An aspartate on a surface loop was the most distinctive residue of this site, beside a helical patch of phenylalanine, methionine, tryptophan and leucine side chains. The target was the antitoxin Xre/MbcA/ParS-like toxin-binding domain-containing protein of Thalassorhabdomicrobium marinisediminis, and the binder was an antibody Fv. All structures and binding effects described here were inferred by computation, and none was observed experimentally.

Target sequence: MSEEAWAEARGPDSAGPLSQDQLLRLSGILGIYQSLELFFSKPMARDWLTKPNDGPLFGGLRPVDAALAGGLPMIVQIRDHVDALLQGN

Starting design: VH: EVQLVESGGGLVQPGGSLRLSCAASGFTLSSYGMSWVRQAPGKGLEWVSVIRTKGRTYYADSVKGRFTISRHNSKNTLYLQMNSLRAEDTAVYYCARLDMLYLVWGQGTTVTVSS VL: DIVMTQSPSFLSASVGDRVTITCRASQGISGFLAWYQQKPGKAPKLLIYAADKLQSGVPSRFSGSGSGTEFTLTISSLQPEDFATYYCQQSYDWPPVTFGQGTKLEIK

Residues are numbered sequentially along each chain, without an antibody numbering scheme. Those marked heavy or light belong to the binder, and the rest to the target. Each variant was built on and compared with the current lead, initially the starting design.

## Variant 1: light 32 and 92

Light Phe32 to Met was paired with light Tyr92 to Phe. The phenylalanine, in CDR-L1, lay against Met44, Asp47 and Trp48, while the tyrosine, in CDR-L3, contacted Lys51 and hydrogen-bonded to it through the backbone. Predicted binding was greatly reduced. No reliable pose emerged, and the cost of losing the ring could not be separated from that of losing the hydroxyl.

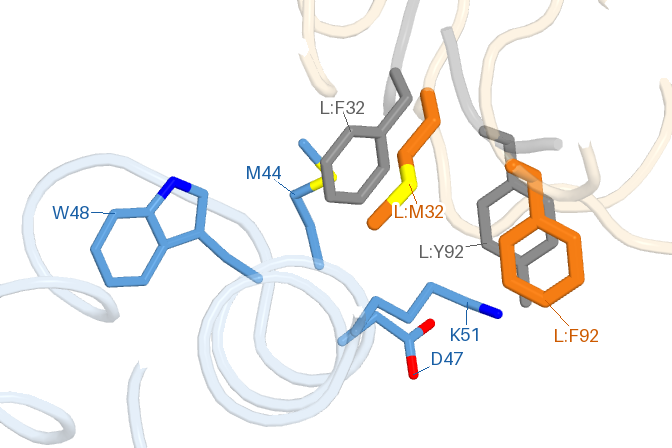
Light Phe32 to Met and light Tyr92 to Phe near Met44, Asp47, Trp48 and Lys51, with old side chains gray, new ones orange and target residues blue. Here and below, any dashes link polar atoms that lie close in one sampled model; the discussion ignores those that don't recur across predictions.

## Variant 2: heavy 32 and 53

The mutations were heavy Tyr32 to Val in CDR-H1 and heavy Thr53 to Ser in CDR-H2. The tyrosine covered Gly55 and Pro56; the threonine hydrogen-bonded with Asp54 and touched Gly59. Predicted binding was essentially unchanged, so the lead stayed. Valine still met Pro56, and serine bonded to Asp54 and the backbone of Gly59 and Gly60, perhaps offsetting the contacts lost.

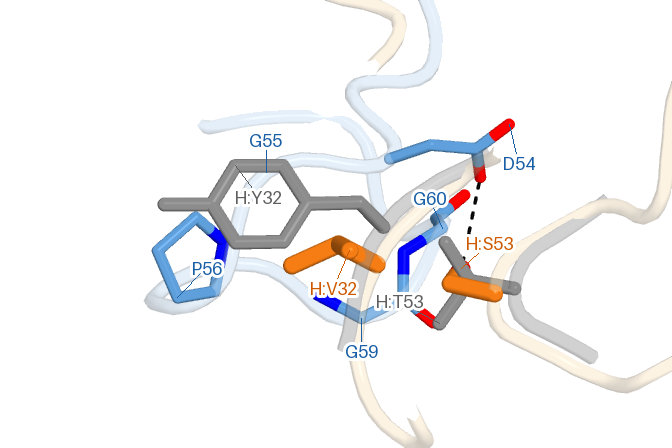
Heavy Tyr32 to Val and heavy Thr53 to Ser beside Asp54, Gly55, Pro56, Gly59 and Gly60.

## Variant 3: heavy 32 and 53, light 50

Heavy Tyr32 to His and heavy Thr53 to Asp altered the same loop contacts, while light Ala50 to Thr changed a CDR-L2 residue resting on Phe40 and Met44. Predicted binding fell sharply, and the pose was uncertain. A carboxylate beside Asp54 may have been repelled, although no mutation was tested alone.

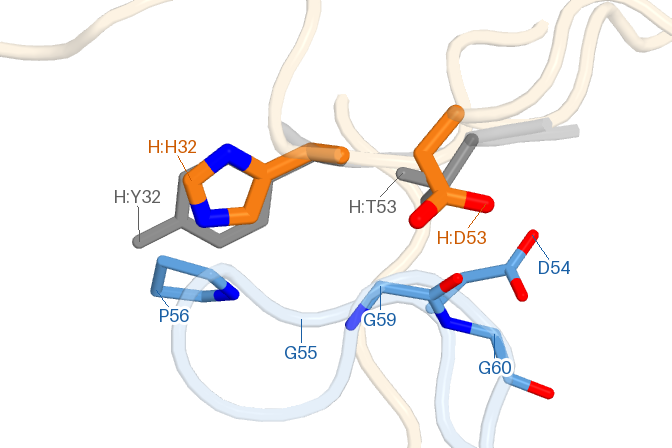
Heavy Tyr32 to His and heavy Thr53 to Asp, overlaid on the earlier design's pose near Asp54, Pro56 and Gly59.

## Variant 4: heavy 54, light 50

Heavy Lys54 to Gln replaced a contact with Gly60, and light Ala50 to Val enlarged the side chain facing Phe40 and Met44. Predicted binding improved, and this variant became the current lead. Glutamine only grazed Asp54, whereas valine reached Phe39 as well as Phe40 and Met44. Fuller coverage of this hydrophobic patch was a plausible cause, but neighboring contacts also shifted and either mutation could have contributed.

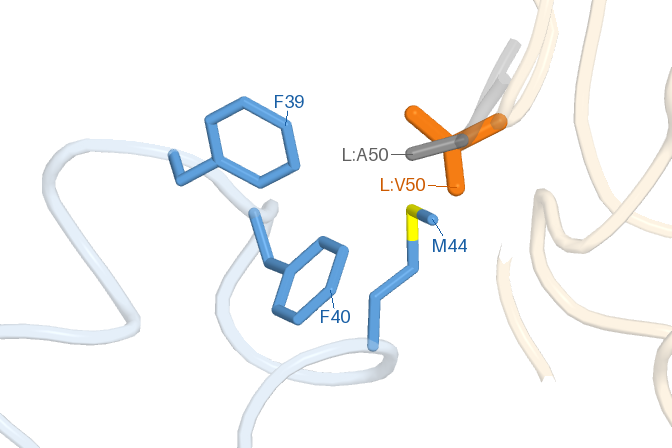
Light Ala50 to Val with Phe39, Phe40 and Met44.

## Variant 5: heavy 53, light 30

Heavy Thr53 to Ser, at the Asp54 contact, accompanied light Ser30 to Met, which removed a CDR-L1 hydroxyl bonded to Asp47. The result was a large reduction in predicted binding, with no dependable pose. Methionine could not supply that hydrogen bond, which may have been part of the cost.

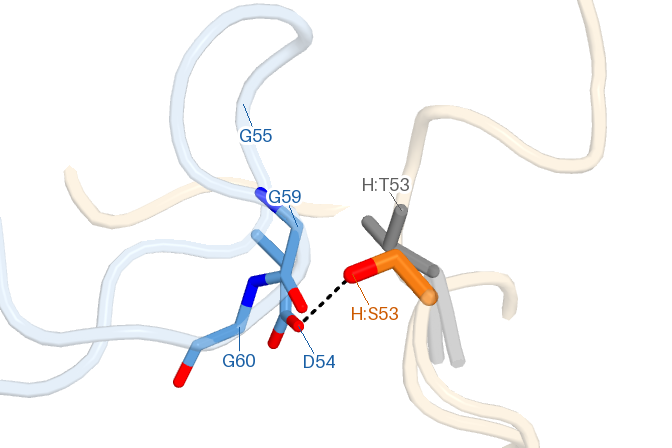
Heavy Thr53 to Ser near Asp54, Gly55, Gly59 and Gly60.

## Variant 6: heavy 32 and 52, light 32

This variant combined heavy Tyr32 to Phe, heavy Arg52 to Lys and light Phe32 to Gly. The old residues had, respectively, covered Pro56, formed a salt bridge with Asp54, and lain against Phe40 and Met44. Predicted binding was much reduced, and the complex could not be placed with confidence. Losing a whole ring or the arginine's forked charged group could each have been responsible.

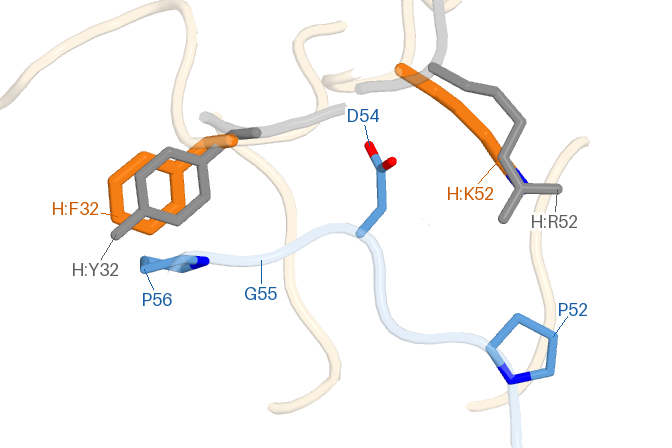
Heavy Tyr32 to Phe and heavy Arg52 to Lys near Pro52, Asp54, Gly55 and Pro56.

## Variant 7: light 92

Light Tyr92 to Asp replaced a ring that, in the current lead, rested on Asp47 and Lys51. Predicted binding was reduced. The backbone hydrogen bond to Lys51 survived, but the packing was gone and the new carboxylate sat close to Asp47, suggesting charge repulsion.

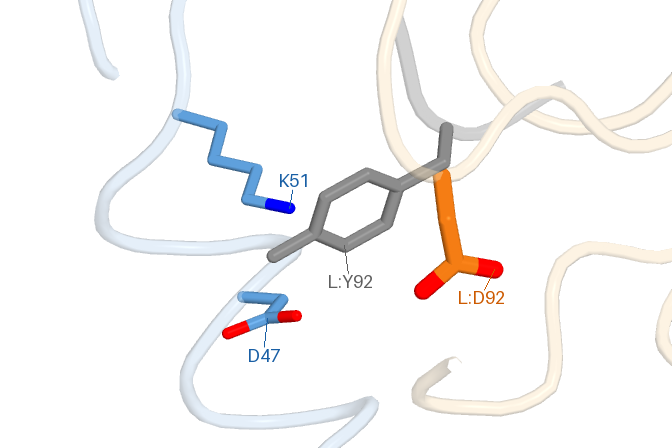
Light Tyr92 to Asp between Asp47 and Lys51.

## Variant 8: light 92

Light Tyr92 to Leu offered Asp47 and Lys51 an aliphatic side chain instead of the ring. With predicted binding improved, the variant took over as the current lead. Leucine contacted both residues, and light Ser30 gained Pro43, although the backbone bond to Lys51 and several other contacts disappeared. A compact, uncharged group apparently suited the hydrocarbon portions of these charged side chains.

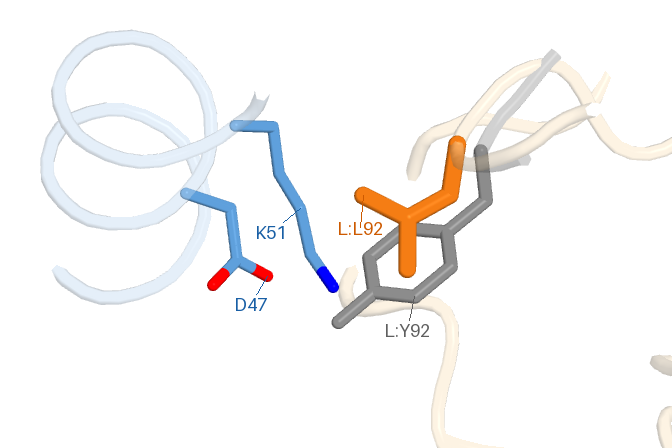
Light Tyr92 to Leu between Asp47 and Lys51.

## Variant 9: light 31

Light Gly31 to Ala added a methyl group to a CDR-L1 residue that only brushed Met44. Predicted binding dropped steeply, leaving no trustworthy pose. So faint a contact did not explain the loss; the loop may have needed glycine's small size or backbone freedom.

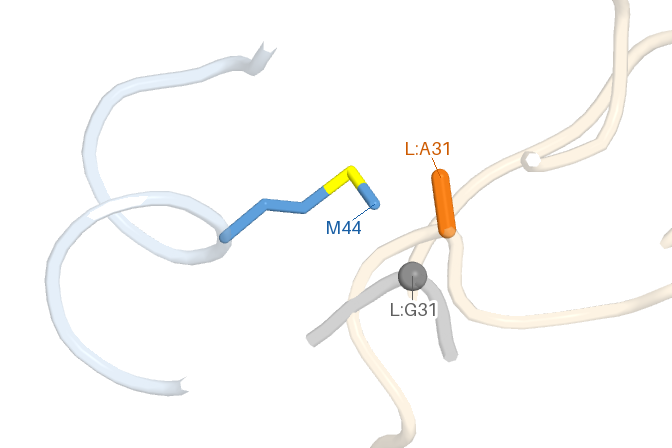
Light Gly31 to Ala beside Met44.

## Variant 10: heavy 31 and 33

Heavy Ser31 to Phe and heavy Gly33 to Tyr put two rings into CDR-H1. The serine had touched Pro56, and the glycine had shared a backbone-to-backbone hydrogen bond with Asp54. Predicted binding was severely reduced, and no pose was convincing. Such a close backbone approach probably left little room for bulk, though neither mutation was isolated.

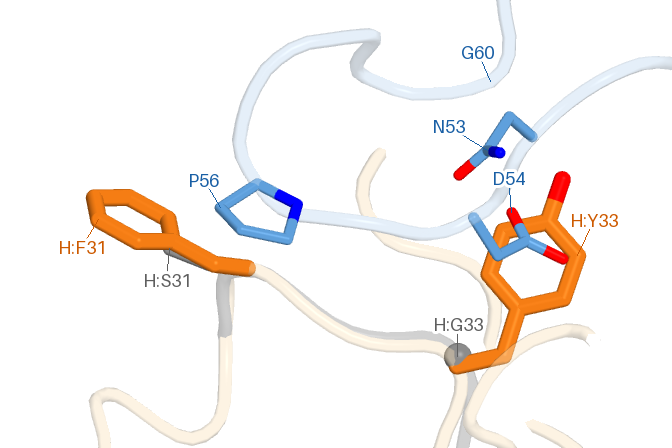
Heavy Ser31 to Phe and heavy Gly33 to Tyr, overlaid on the earlier design's pose near Asn53, Asp54, Pro56 and Gly60.

## Variant 11: light 30

Light Ser30 to Arg lengthened a residue that touched Pro43 and Met44 and hydrogen-bonded to Asp47. A large reduction in predicted binding followed, without a reliable pose. Although arginine could in principle pair with Asp47, this result and the earlier methionine variant suggested a space suited to a short polar group.

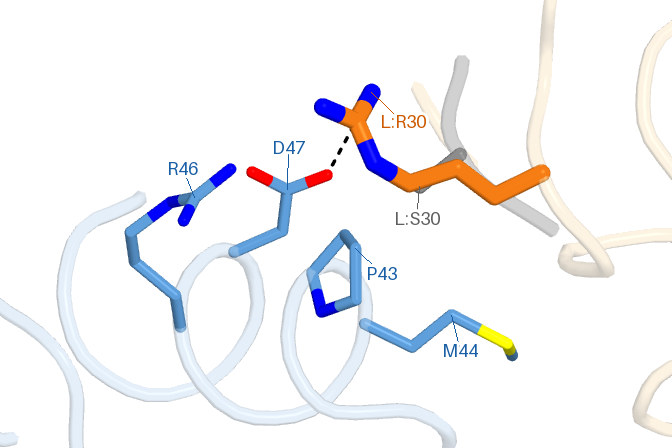
Light Ser30 to Arg near Pro43, Met44, Arg46 and Asp47.

## Variant 12: heavy 53

Heavy Thr53 to Ser was now made alone, removing a methyl group from a residue bonded to both the side chain and backbone of Asp54. Predicted binding was reduced. Serine kept a hydrogen bond to Asp54 and reached the Gly60 backbone, but the backbone-mediated bonds with Asp54 were lost, and heavy Gln54 let go of Gly59. In this setting, threonine may have held the loop in better register.

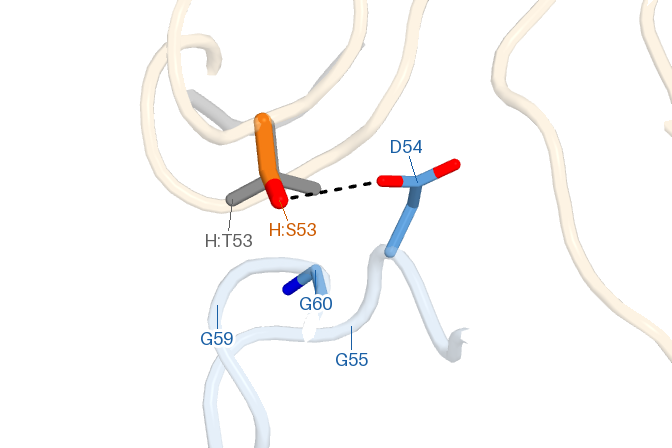
Heavy Thr53 to Ser with Asp54, Gly55, Gly59 and Gly60.

## Variant 13: heavy 32

Heavy Tyr32 to Lys placed a flexible, charged side chain where the ring had met Pro56. Predicted binding was greatly reduced. Lysine still touched Pro56, but heavy Gly33 and heavy Thr53 lost their backbone-mediated bonds with Asp54. The damage thus seemed to lie in the neighboring hydrogen-bond network.

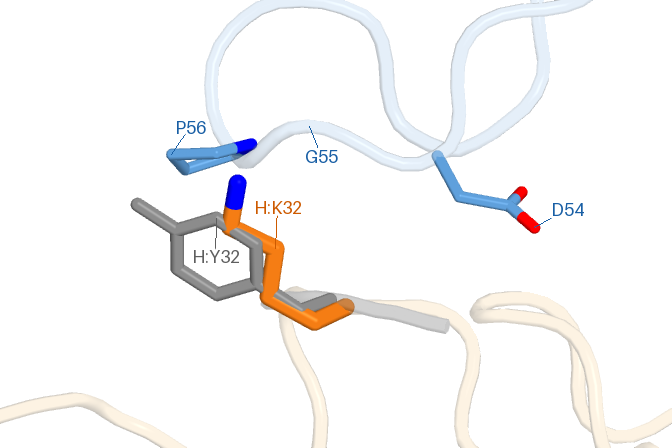
Heavy Tyr32 to Lys near Asp54, Gly55 and Pro56.

## Variant 14: heavy 32, light 31

Heavy Tyr32 to Ala shortened the residue on Pro56, and light Gly31 to Ala enlarged the one skimming Met44. Predicted binding was far weaker, with the pose unresolved. The light mutation had done as much on its own, so little could be learned about the heavy one.

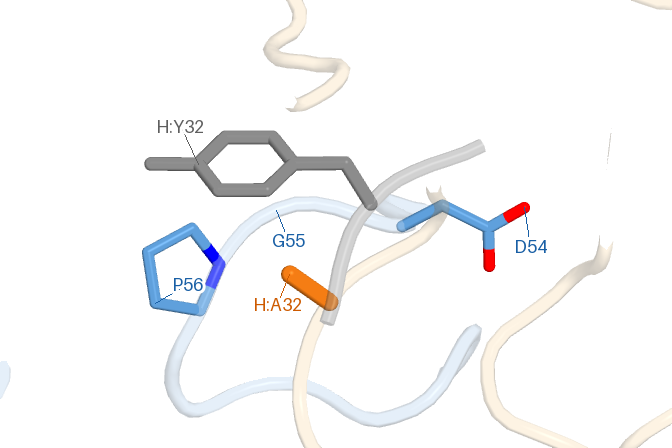
Heavy Tyr32 to Ala near Asp54, Gly55 and Pro56.

## Variant 15: heavy 31, light 32 and 92

Heavy Ser31 to Asn, at Pro56, was joined by light Phe32 to Tyr, at Phe40 and Met44, and light Leu92 to Asp, at Asp47 and Lys51. Together they sharply reduced predicted binding. Asparagine kept Pro56, tyrosine added hydrogen bonds to the Met44 and Trp48 backbone, and aspartate formed a salt bridge with Lys51. However, the aspartate again lay near Asp47, and heavy Thr53 and light Trp94 lost bonds to Asp54. These costs may have outweighed the new polar contacts.

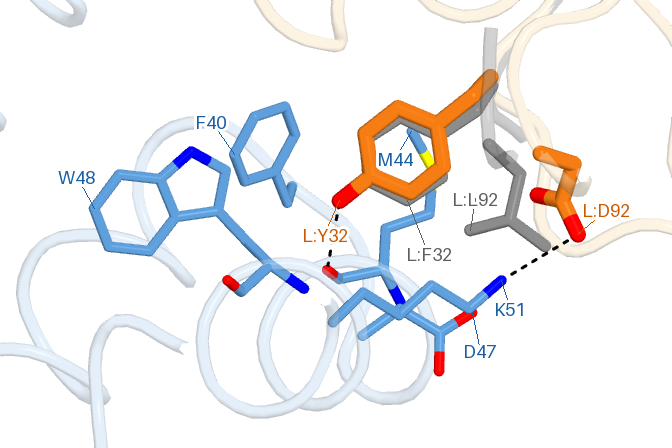
Light Phe32 to Tyr and light Leu92 to Asp with Phe40, Met44, Asp47, Trp48 and Lys51.

## Variant 16: heavy 32 and 53, light 49

Heavy Tyr32 to Val and heavy Thr53 to Ser, at Pro56 and Asp54, returned with light Tyr49 to Ala, which trimmed a framework residue lying loosely by Phe39 and Asn89. Predicted binding improved, making this the current lead. Valine covered Gly55 and Pro56, serine bonded to Asp54, and alanine just brushed Leu86. In CDR-H3, heavy Leu101 gained Leu86, and heavy Tyr102 settled against Leu85 and bonded to its backbone. The heavy pair had been neutral in an earlier lead, so removing the light tyrosine may have let CDR-H3 approach, but that was not tested separately.

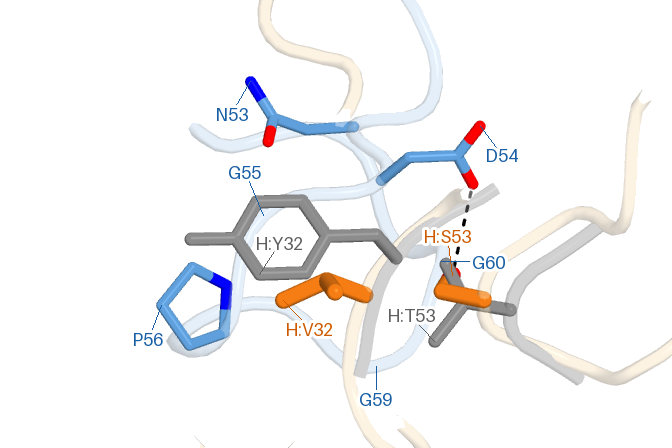
Heavy Tyr32 to Val and heavy Thr53 to Ser near Asn53, Asp54, Gly55, Pro56 and Gly59.

## Variant 17: heavy 101 and 102, light 93

The mutations were heavy Leu101 to Met, heavy Tyr102 to Asp and light Asp93 to Ser. The leucine contacted Phe40, Leu85 and Leu86, the tyrosine held Leu85, and the aspartate formed a salt bridge with Lys51. Predicted binding was reduced by a wide margin. Methionine traded Leu86 for Trp48, the new aspartate left Leu85 and scarcely reached Pro56, and serine made no lasting contact. Lost hydrophobic cover and the broken salt bridge were both plausible causes.

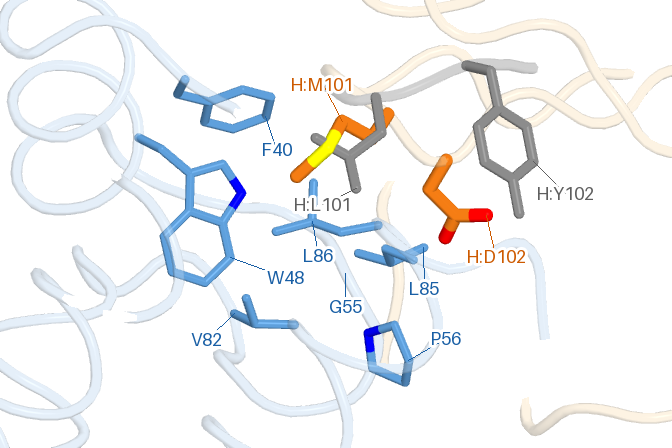
Heavy Leu101 to Met and heavy Tyr102 to Asp near Phe40, Trp48, Pro56, Leu85 and Leu86.

## What the predictions favored

Variant 16 was the best design overall, with a confidently modelled interface and predicted binding greatly improved over the start. It carried heavy Val32, Ser53 and Gln54, and light Ala49, Val50 and Leu92.

Final design: VH: EVQLVESGGGLVQPGGSLRLSCAASGFTLSSVGMSWVRQAPGKGLEWVSVIRSQGRTYYADSVKGRFTISRHNSKNTLYLQMNSLRAEDTAVYYCARLDMLYLVWGQGTTVTVSS VL: DIVMTQSPSFLSASVGDRVTITCRASQGISGFLAWYQQKPGKAPKLLIAVADKLQSGVPSRFSGSGSGTEFTLTISSLQPEDFATYYCQQSLDWPPVTFGQGTKLEIK

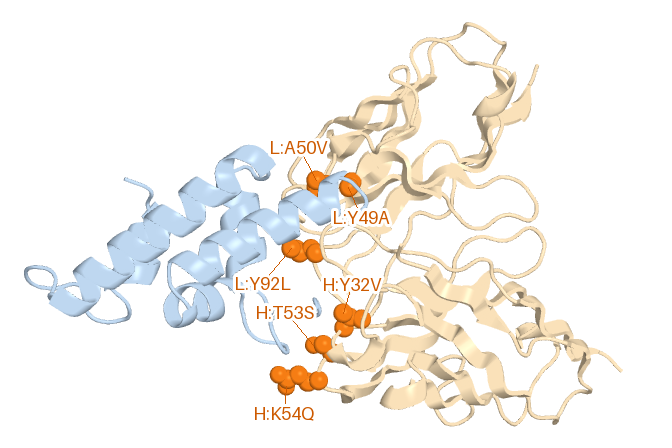
The final complex, with the target pale blue, the binder pale orange and side chains that differ from the start as orange spheres.

The predictions favored surrounding Asp54 with complementary partners: the charge of heavy Arg52, the backbone of heavy Gly33, a small hydroxyl at heavy 53 and a hydrogen bond from light Trp94. Serine at heavy 53 matched threonine only in combinations that included heavy Val32. Pro56 accepted valine or tyrosine at heavy 32.

On the helices, the models favored hydrophobic cover: light Phe32 and Val50 on Met44, heavy Met100 on Trp48, heavy Leu101 on Phe40, Leu85 and Leu86, and heavy Tyr102 on Leu85, with a small residue at light 49. Around Asp47 and Lys51, they favored a short hydrogen-bond donor at light 30 and leucine at light 92, with light Asp93 supplying the salt bridge. Several of these roles rested on modelled contacts and combined mutations rather than single tests.

The predictions argued against acidic groups facing Asp47 or Asp54, lysine at heavy 32, long side chains at light 30, rings at heavy 31 and 33 together, and even a methyl group at light 31.